Designing a minibinder against a DUF4625 domain-containing protein

The target is a DUF4625 domain-containing protein from Verrucomicrobiota, and the binder is a minibinder of 73 residues.

Target sequence: MELLVATLCDTAVENQGKLNVLGAFDAIVAPTFPAGFAFNLALRFSFTAADHGSHKFSILLVDESEAPTDTQQEEADLQVNMPEGTPGFSTQNQIIPLQGSVAKPGFYHFAIRYDGKVLARVPLRVVNQADLAQKA

Starting binder sequence: GYKVTVKPDIPEEEKDELIEEEYEEAGVLLKKFLEENPERYESLDGKEFKFKVLSQYGDKMVRLDFIILVEKV

Structure prediction before any mutation:
């Protein structure tokens, strides 16, 4: 299985099977720390018949050194219905709400993990609002 | 209530009929989302904001940029 899309956003909508990601971003600005966040992760998976069945994946926020943060790991299920002999590929879209906090500004990413491997790293830069005001 | 304005932000050199159709379709979805969540995006001083959309086109995602304004009326 593969990830075709992995991005942070305000929301995402399927319209007639087509994914639309509204308010896609890779950075947030916070006035104080710890900084709370609540946004969505838009995912689009690609499967073949070898992926038929039930799967679990996890999402973990890590810092620049790949160390886990205090944000609780999210887990989600995937159900793939591609019976034996199904030709080609299929896709699924998943929209995962993410909530948590970060203790300090910096460079983070959400590690999307499956079967002991990292499928994708979705960047999140956290900027202190005070740093922008000083530079302006 | 709220007044929601959604305007395509297409560089002039990139305009064509196909890209304009994609902006129109995505703009409808974006306007609906903003109308359903107006307090979240309310402009406190009438300031416009840029808003990025990624829309599926075949096997690709295309970036569409909008200028939005949400005003309490």
């Amino acid at each position: 299985m593969e990830l075709l899309v992995a991005t942070l956003c305000d929301t995402a909508v399927e319209n007639q099977g087509k994914l639309n990601v509204l308010g896609a971003f890779d950075a947030i600005v916070a006035p104080t720390f710890p900084a709370g966040f609540a946004f969505n992760l838009a995912l689009r998976f690609s499967f073949t018949a070898a992926d038929h069945g039930s799967h679990k994946f996890s999402i973990l926020l890590v810092d620049e050194s790949e160390a886990p943060t205090d944000t609780q790991q999210e887990e989600a299920d995937l159900q793939v219905n591609m019976p034996e002999g199904t030709p080609g590929f299929s896709t699924q879209n998943q929209i995962i709400p993410l909530q948590g906090s970060v203790a300090k500004p910096g460079f983070y990413h959400f590690a999307i993990r499956y079967d002991g491997k990292v499928l994708a790293r979705v960047p999140l830069r956290v900027v202190n609002q005070a740093d922008l005001a000083q530079k302006a | 209530g709220y007044k929601v304005t959604v305007k395509p932000d297409i560089p002039e050199e990139e305009k064509d009929e196909l890209i304009e159709e994609e902006y129109e379709e995505a703009g409808v979805l974006l306007k609906k989302f903003l109308e359903e969540n107006p307090e979240r995006y309310e402009s406190l001083d009438g300031k416009e904001f840029k808003f990025k959309v990624l829309s599926q086109y075949g096997d690709k995602m295309v970036r569409l940029d909008f200028i939005i304004l949400v005003e309490k009326v």

The structures described here, and every statement about better or worse binding, come from computation; none of it has been measured in a laboratory.

The first design puts aspartate in place of Tyr41, in a loop of the binder. It scores far below the starting design, which therefore remains the working design. Tyr41 hydrogen-bonds to the target's Asp10. With aspartate there, the model no longer settles on a reliable way of docking, so no new contacts can be read. A likely reason is charge: the mutation sets a second negative group close to the negative Asp10.

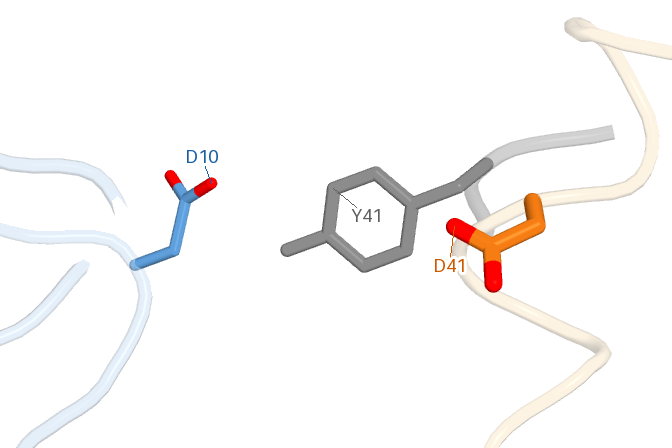
Tyr41 to aspartate, laid onto the earlier design's pose, with the target's Asp10; the old side chain is gray, the new one orange and the target blue. In every panel, a dashed line is a polar contact in that particular model; some don't hold up in repeat predictions, and the text doesn't count them.

Next comes arginine in place of Ser55, on the binder's second strand. This is a better predicted binder, and it becomes the working design. Ser55 hydrogen-bonds to the target's Asn20, and Arg55 does the same. The arginine also lies near the target's Lys18, a pairing of like charges that should not help by itself. Elsewhere, the binder's Glu22 gains a salt bridge with Lys18. That new attraction may contribute to the gain, though the contacts do not prove it.

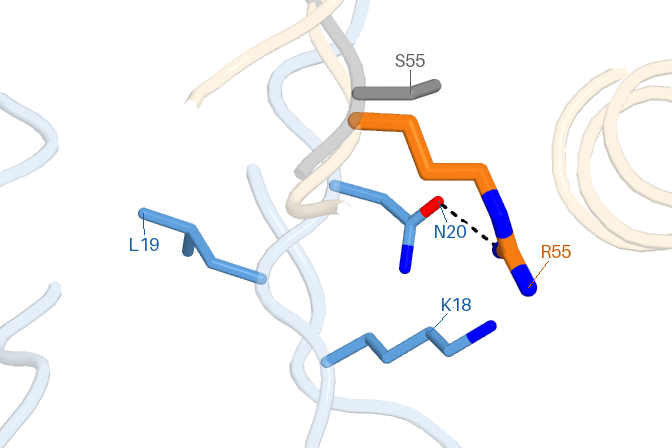
Ser55 to arginine, with the target's Lys18, Leu19 and Asn20.

Another design carries histidine in place of Phe33, on the binder's first helix. Its predicted binding is much weaker, and the mutation is dropped. Phe33 lies against the target's Asp10, Thr11 and Leu22. Histidine keeps Thr11 and Leu22 but loses Asp10, while Arg55 now also rests against Asn20. Histidine has a ring too, but a smaller and more polar one, which probably suits the greasy Leu22 less well.

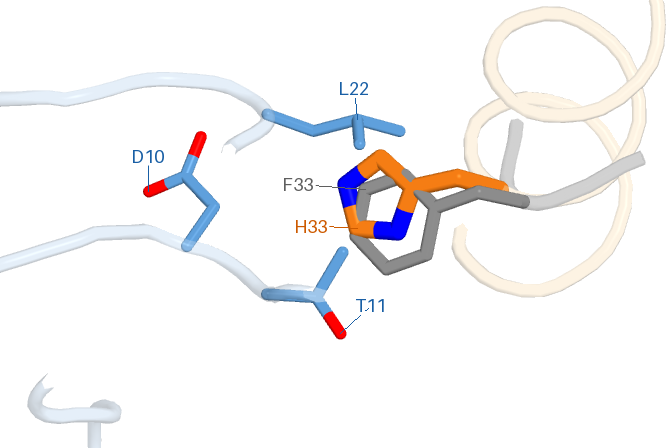
Phe33 to histidine, with the target's Asp10, Thr11 and Leu22.

Lysine in place of Glu22, also on the first helix, is predicted to diminish binding greatly, so the working design is unchanged. In that working design, Glu22 forms a salt bridge with the target's Lys18. The mutation reverses the charge, and the model finds no dependable docked arrangement. The probable cause is simple: two positive groups repel where opposite charges used to attract.

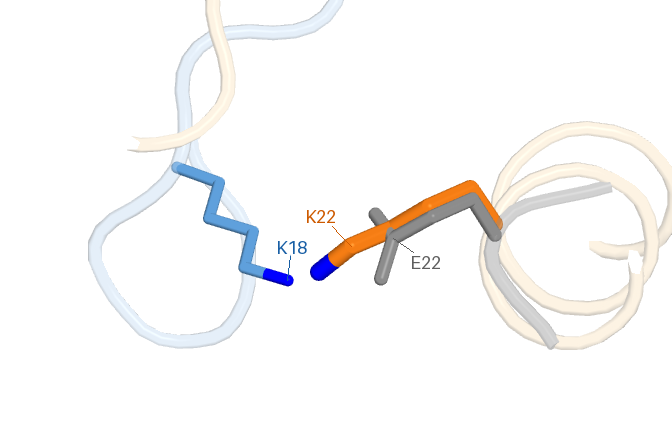
Glu22 to lysine, laid onto the earlier design's pose, with the target's Lys18.

The following design has glycine in place of Leu30, again on the first helix. The modelled interaction gets far weaker, and Leu30 is kept. Leu30 makes only a light contact with the target's Leu22, and once it is replaced the docking becomes uncertain. Glycine has no side chain to offer a greasy neighbour, which may be part of the story. Losing so slight a contact does not, however, explain so large a drop.

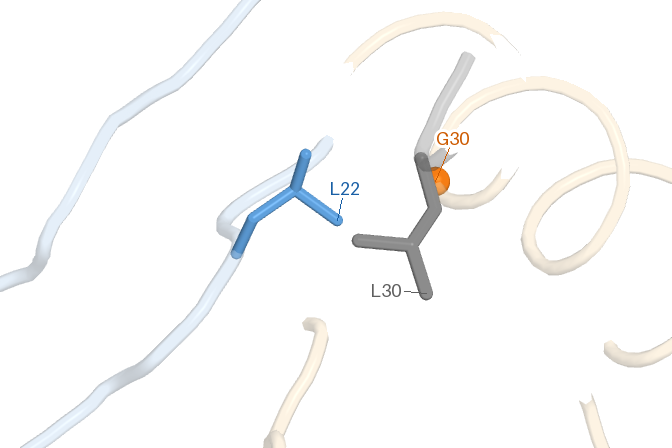
Leu30 to glycine, with the target's Leu22.

In a binder loop, leucine takes the place of Gly58. Predicted binding stays about where it was, and the mutation is not carried forward. Neither glycine nor leucine holds a lasting contact with the target at this position. The one recorded gain is elsewhere, where Leu30 now sits firmly against the target's Leu22. A position facing away from the target would be expected to matter little, and that fits the result.

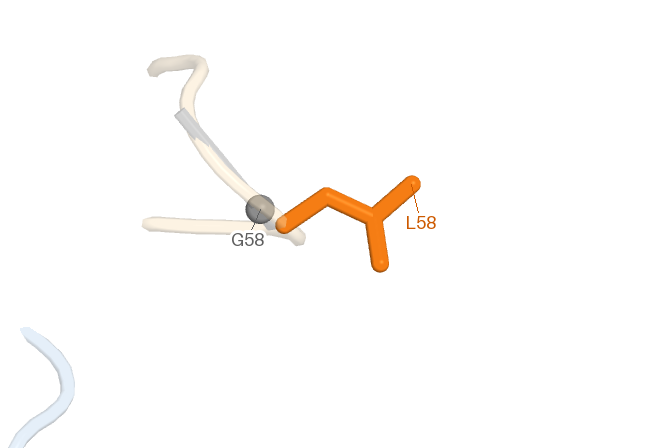
Gly58 to leucine, with no target residue close enough to be drawn.

Attention returns to the second strand, with tyrosine in place of Arg55. This design is a far poorer predicted binder, and the arginine stays. Arg55 hydrogen-bonds to the target's Asn20 and lies near Lys18. With tyrosine, the model gives no trustworthy placement of the binder. Tyrosine is bulky but lacks arginine's positive charge. Since that charge sits near a lysine, its loss is not an obvious harm, and the contacts leave the result unexplained.

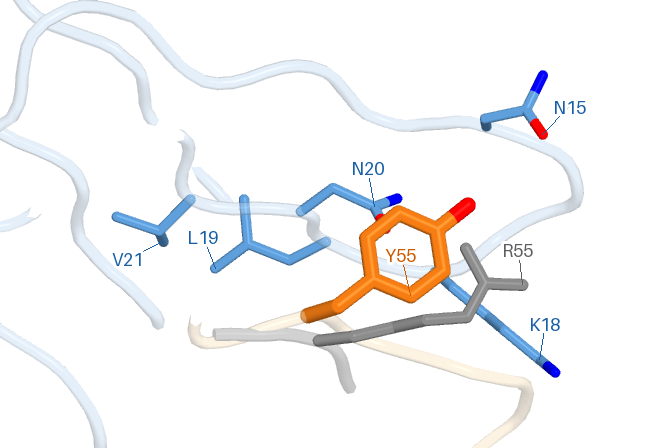
Arg55 to tyrosine, laid onto the earlier design's pose, with the target's Asn15, Lys18, Leu19, Asn20 and Val21.

One residue along the strand, arginine is tried in place of Gln56. It scores far below the working design, which stands. Gln56 is a busy residue: it touches the target's Lys18, Leu19 and Arg44, its backbone pairs with the backbone of Leu19, and its side chain hydrogen-bonds to Leu19's backbone and to Arg44. The mutated design has no clear docked position. Adding positive charge beside Lys18 and Arg44 probably brings repulsion to a spot where neutral glutamine is tolerated.

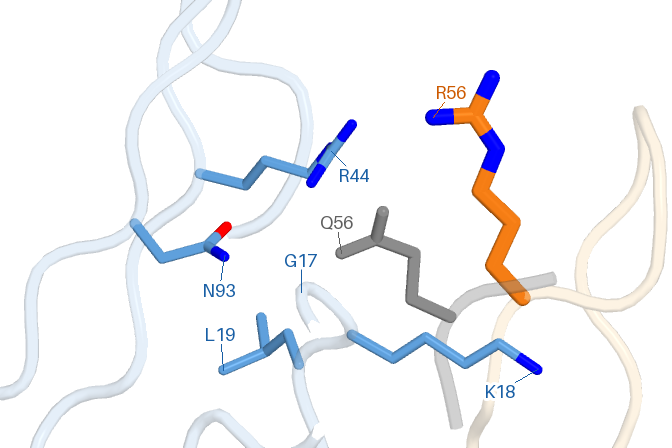
Gln56 to arginine, laid onto the earlier design's pose, with the target's Gly17, Lys18, Leu19, Arg44 and Asn93.

On the third strand, valine stands in place of Met61. Predicted binding is far weaker, and methionine is retained. Met61 nestles against the target's Val5 and Leu19, both greasy residues. Valine is greasy as well, but the docking is no longer well defined. Since polarity hardly changes, size is the likelier issue: the shorter side chain may not fill the space that methionine covers.

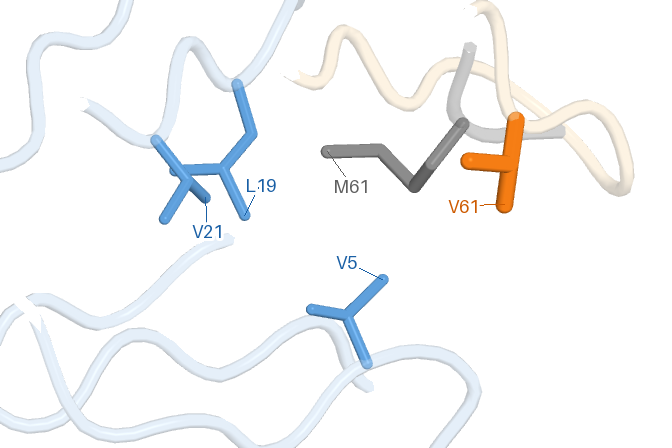
Met61 to valine, with the target's Val5, Leu19 and Val21.

The next mutation is tyrosine in place of Val53, on the second strand. The modelled interaction becomes much weaker, so the working design is kept. Val53 is a small, greasy residue resting against the target's Leu22. After the mutation the model cannot place the binder with any assurance. Tyrosine is much larger and carries a polar hydroxyl, so it may be too big, or too polar, for this spot.

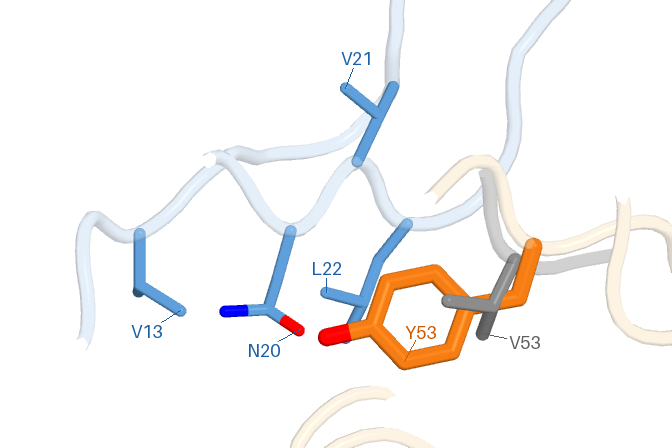
Val53 to tyrosine, with the target's Val13, Asn20, Val21 and Leu22.

Now histidine goes in place of Arg40, in a loop. The design is predicted to bind far less well, and Arg40 remains. Arg40 forms a salt bridge with the target's Asp10. Histidine leaves the binder without a convincing docked pose. It is shorter than arginine and usually carries little positive charge near neutral pH, so it is probably a weak substitute as a partner for an aspartate.

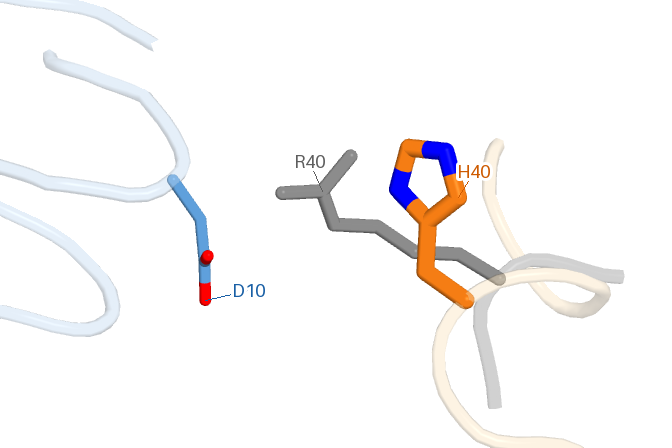
Arg40 to histidine, with the target's Asp10.

Position 33 on the first helix is revisited, with proline in place of Phe33. This one scores far below the working design and is set aside. Phe33 lies against the target's Asp10, Thr11 and Leu22, and with proline the model reaches no firm answer about docking. Proline is much smaller and has no aromatic ring, so it probably cannot cover the same surface.

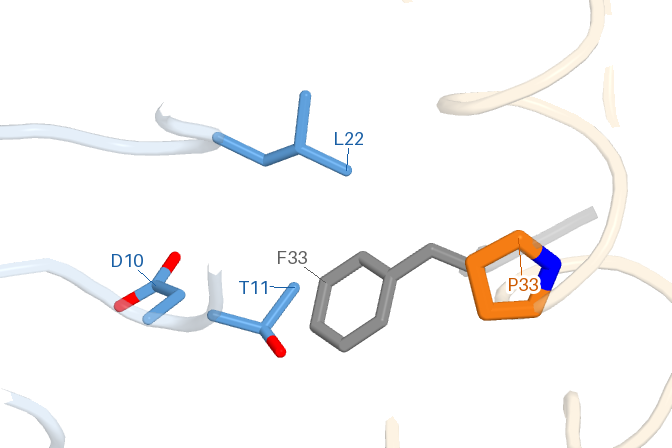
Phe33 to proline, laid onto the earlier design's pose, with the target's Asp10, Thr11 and Leu22.

Leucine in place of Phe33 tests a greasier option at the same position. It too is a far poorer predicted binder, and phenylalanine stays. Again the docking is unsettled, so replacement contacts cannot be listed. Leucine is as greasy as one could ask, which suggests that greasiness alone is not enough here; the size and flat aromatic ring of phenylalanine seem to count as well.

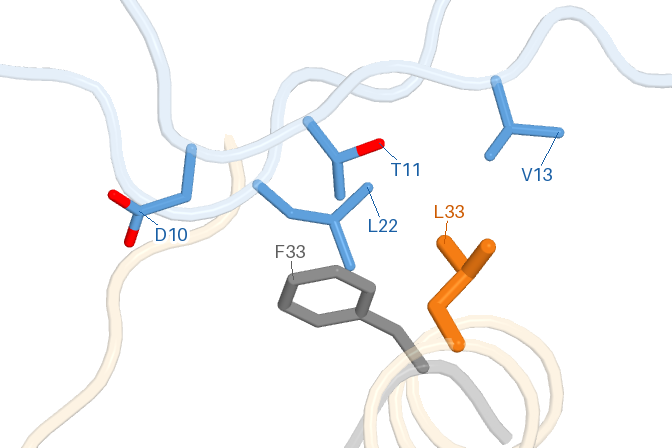
Phe33 to leucine, with the target's Asp10, Thr11, Val13 and Leu22.

Lysine in place of Glu35, further along the first helix, is predicted to boost binding. The mutation is accepted, and the working design now carries both Arg55 and Lys35. Neither the old glutamate nor the new lysine keeps a lasting contact with the target, and no other contact is seen to change. The charge is reversed, but the contacts do not show why that should help.

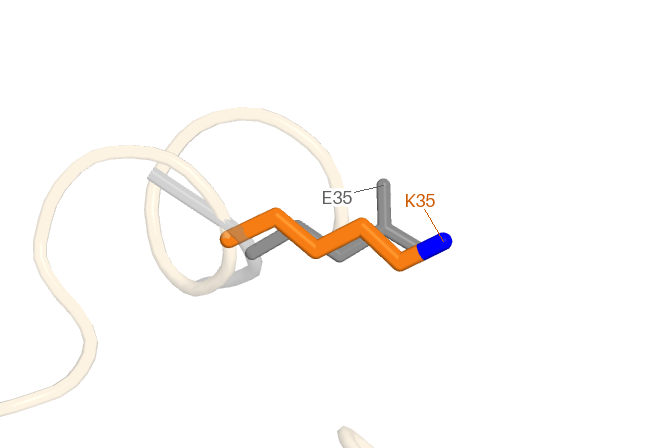
Glu35 to lysine, with no target residue close enough to be drawn.

With Lys35 in place, serine is put back in place of Arg55. The modelled interaction gets far weaker, and arginine is kept. Serine still hydrogen-bonds to the target's Asn20, so that bond alone cannot account for arginine's advantage. What goes is a long, positively charged side chain. Tyrosine lacks that charge too, so the charge may matter, but its nearness to Lys18 makes the benefit hard to explain from contacts.

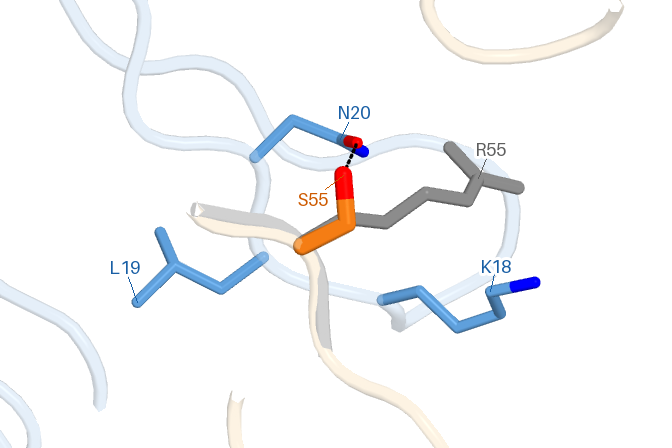
Arg55 to serine, with the target's Lys18, Leu19 and Asn20.

On the first helix, glutamate is introduced in place of Leu29. Predicted binding is much weaker, and the working design does not change. Leu29 rests against the target's Asn15 and Asn20. Glutamate instead touches Val13 and Asn15 and hydrogen-bonds to Asn15, while the backbone of the binder's Lys52 loses its hydrogen bond with Ala24. The new bond evidently does not make up for the change; a charged group beside greasy Val13 is a plausible cost.

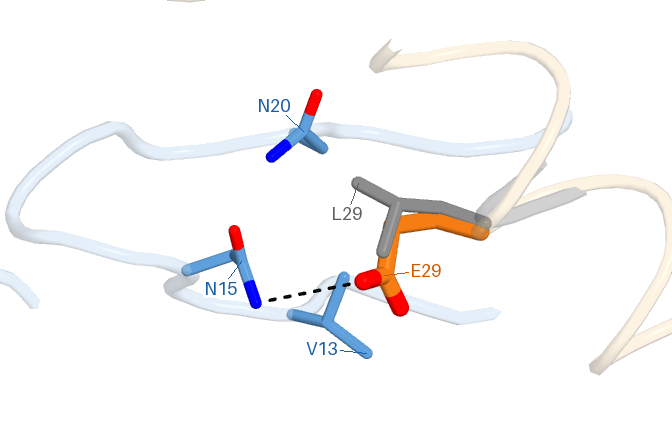
Leu29 to glutamate, with the target's Val13, Asn15 and Asn20.

Asparagine in place of Lys52, on the second strand, gives a design that scores above the previous one and becomes the working design. Lys52 pairs through its backbone with the target's Gly23 and Ala24 and rests against Ala24. Asn52 keeps the backbone pairing with Gly23, touches both residues, and hydrogen-bonds through its side chain to the backbone of Ala24. Leu30 also moves into firmer contact with Leu22. Asparagine's short, polar side chain probably suits this exposed backbone. The Leu30 contact is a less likely cause, since it also appeared with leucine at position 58, without a clear gain.

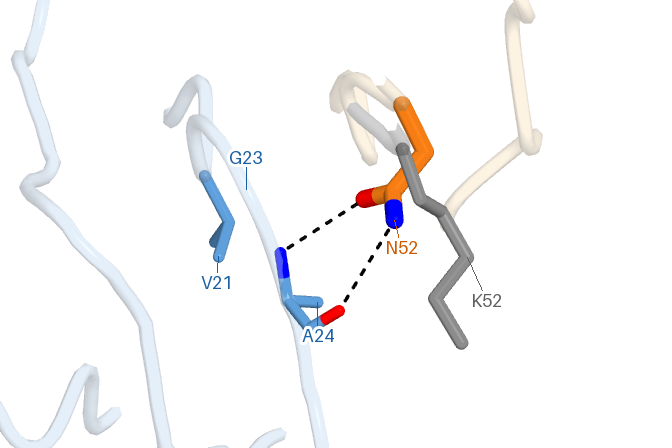
Lys52 to asparagine, with the target's Val21, Gly23 and Ala24.

Isoleucine in place of Leu29 leaves predicted binding essentially level, and it is not carried forward. Leu29 lies against the target's Asn15 and Asn20; Ile29 keeps Asn15 and exchanges Asn20 for Leu22. The two residues are alike in size and greasiness, which probably explains why the swap matters so little.

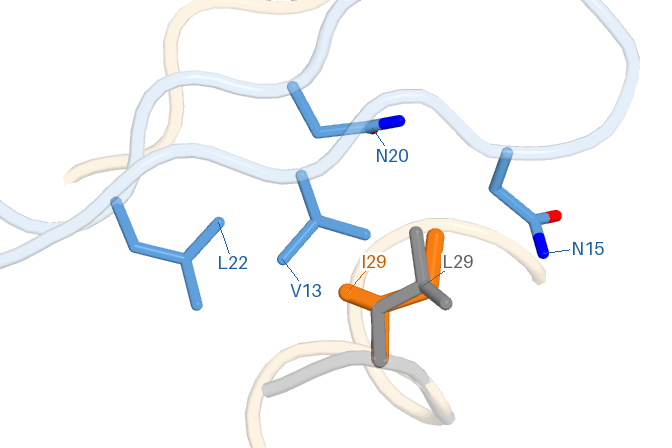
Leu29 to isoleucine, with the target's Val13, Asn15, Asn20 and Leu22.

The best design overall is therefore the one with three mutations: arginine in place of Ser55, lysine in place of Glu35 and asparagine in place of Lys52. It is predicted to bind far better than the starting design, and its modelled docking is confident.

Final binder sequence: GYKVTVKPDIPEEEKDELIEEEYEEAGVLLKKFLKENPERYESLDGKEFKFNVLRQYGDKMVRLDFIILVEKV

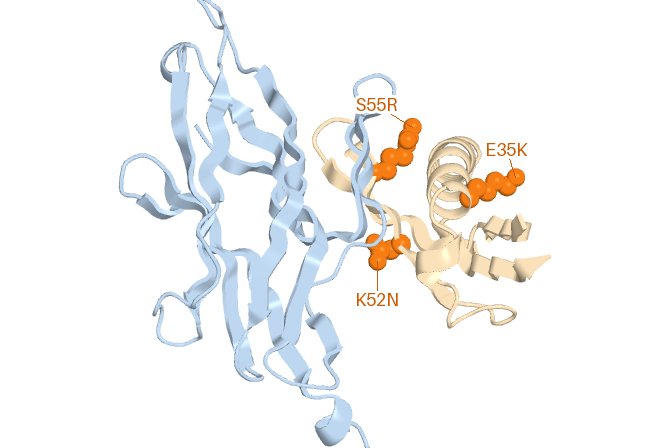
The whole final complex, with the target pale blue, the binder pale orange and the side chains that differ from the start shown as orange spheres.

What, then, do the predictions favor against this target? On the first helix, they favor a large, greasy aromatic at position 33, where phenylalanine is preferred over histidine, proline and leucine. Position 29 wants a greasy side chain, and leucine and isoleucine do about equally well while glutamate does not. Leu30 is worth keeping over glycine, though its light contact does not fully explain why.

Charge needs matching at the edges. Glu22 suits the target's Lys18, and Arg40 suits Asp10. A negative residue at position 41, near Asp10, is best avoided, as is a positive one at position 22 or 56, near Lys18. Arginine at position 55 is the exception: it is favored over serine and tyrosine despite its nearness to Lys18, for reasons the contacts do not settle.

Along the second strand, backbone pairing with the target's Val21, Gly23 and Leu19 is a shared feature of the final model. Here asparagine is favored over lysine at position 52, small valine over tyrosine at 53, and neutral glutamine over arginine at 56. On the third strand, position 61 favors the longer methionine over valine. Phe51 and Leu54 also touch the target, but no mutation tests them.

Away from the interface, position 58 appears tolerant of leucine, while lysine at position 35 is favored without a visible cause. The general lesson is to keep the greasy contacts well filled, to match charge with opposite charge, and to treat a gain that the contacts cannot explain as a prediction still awaiting its reason.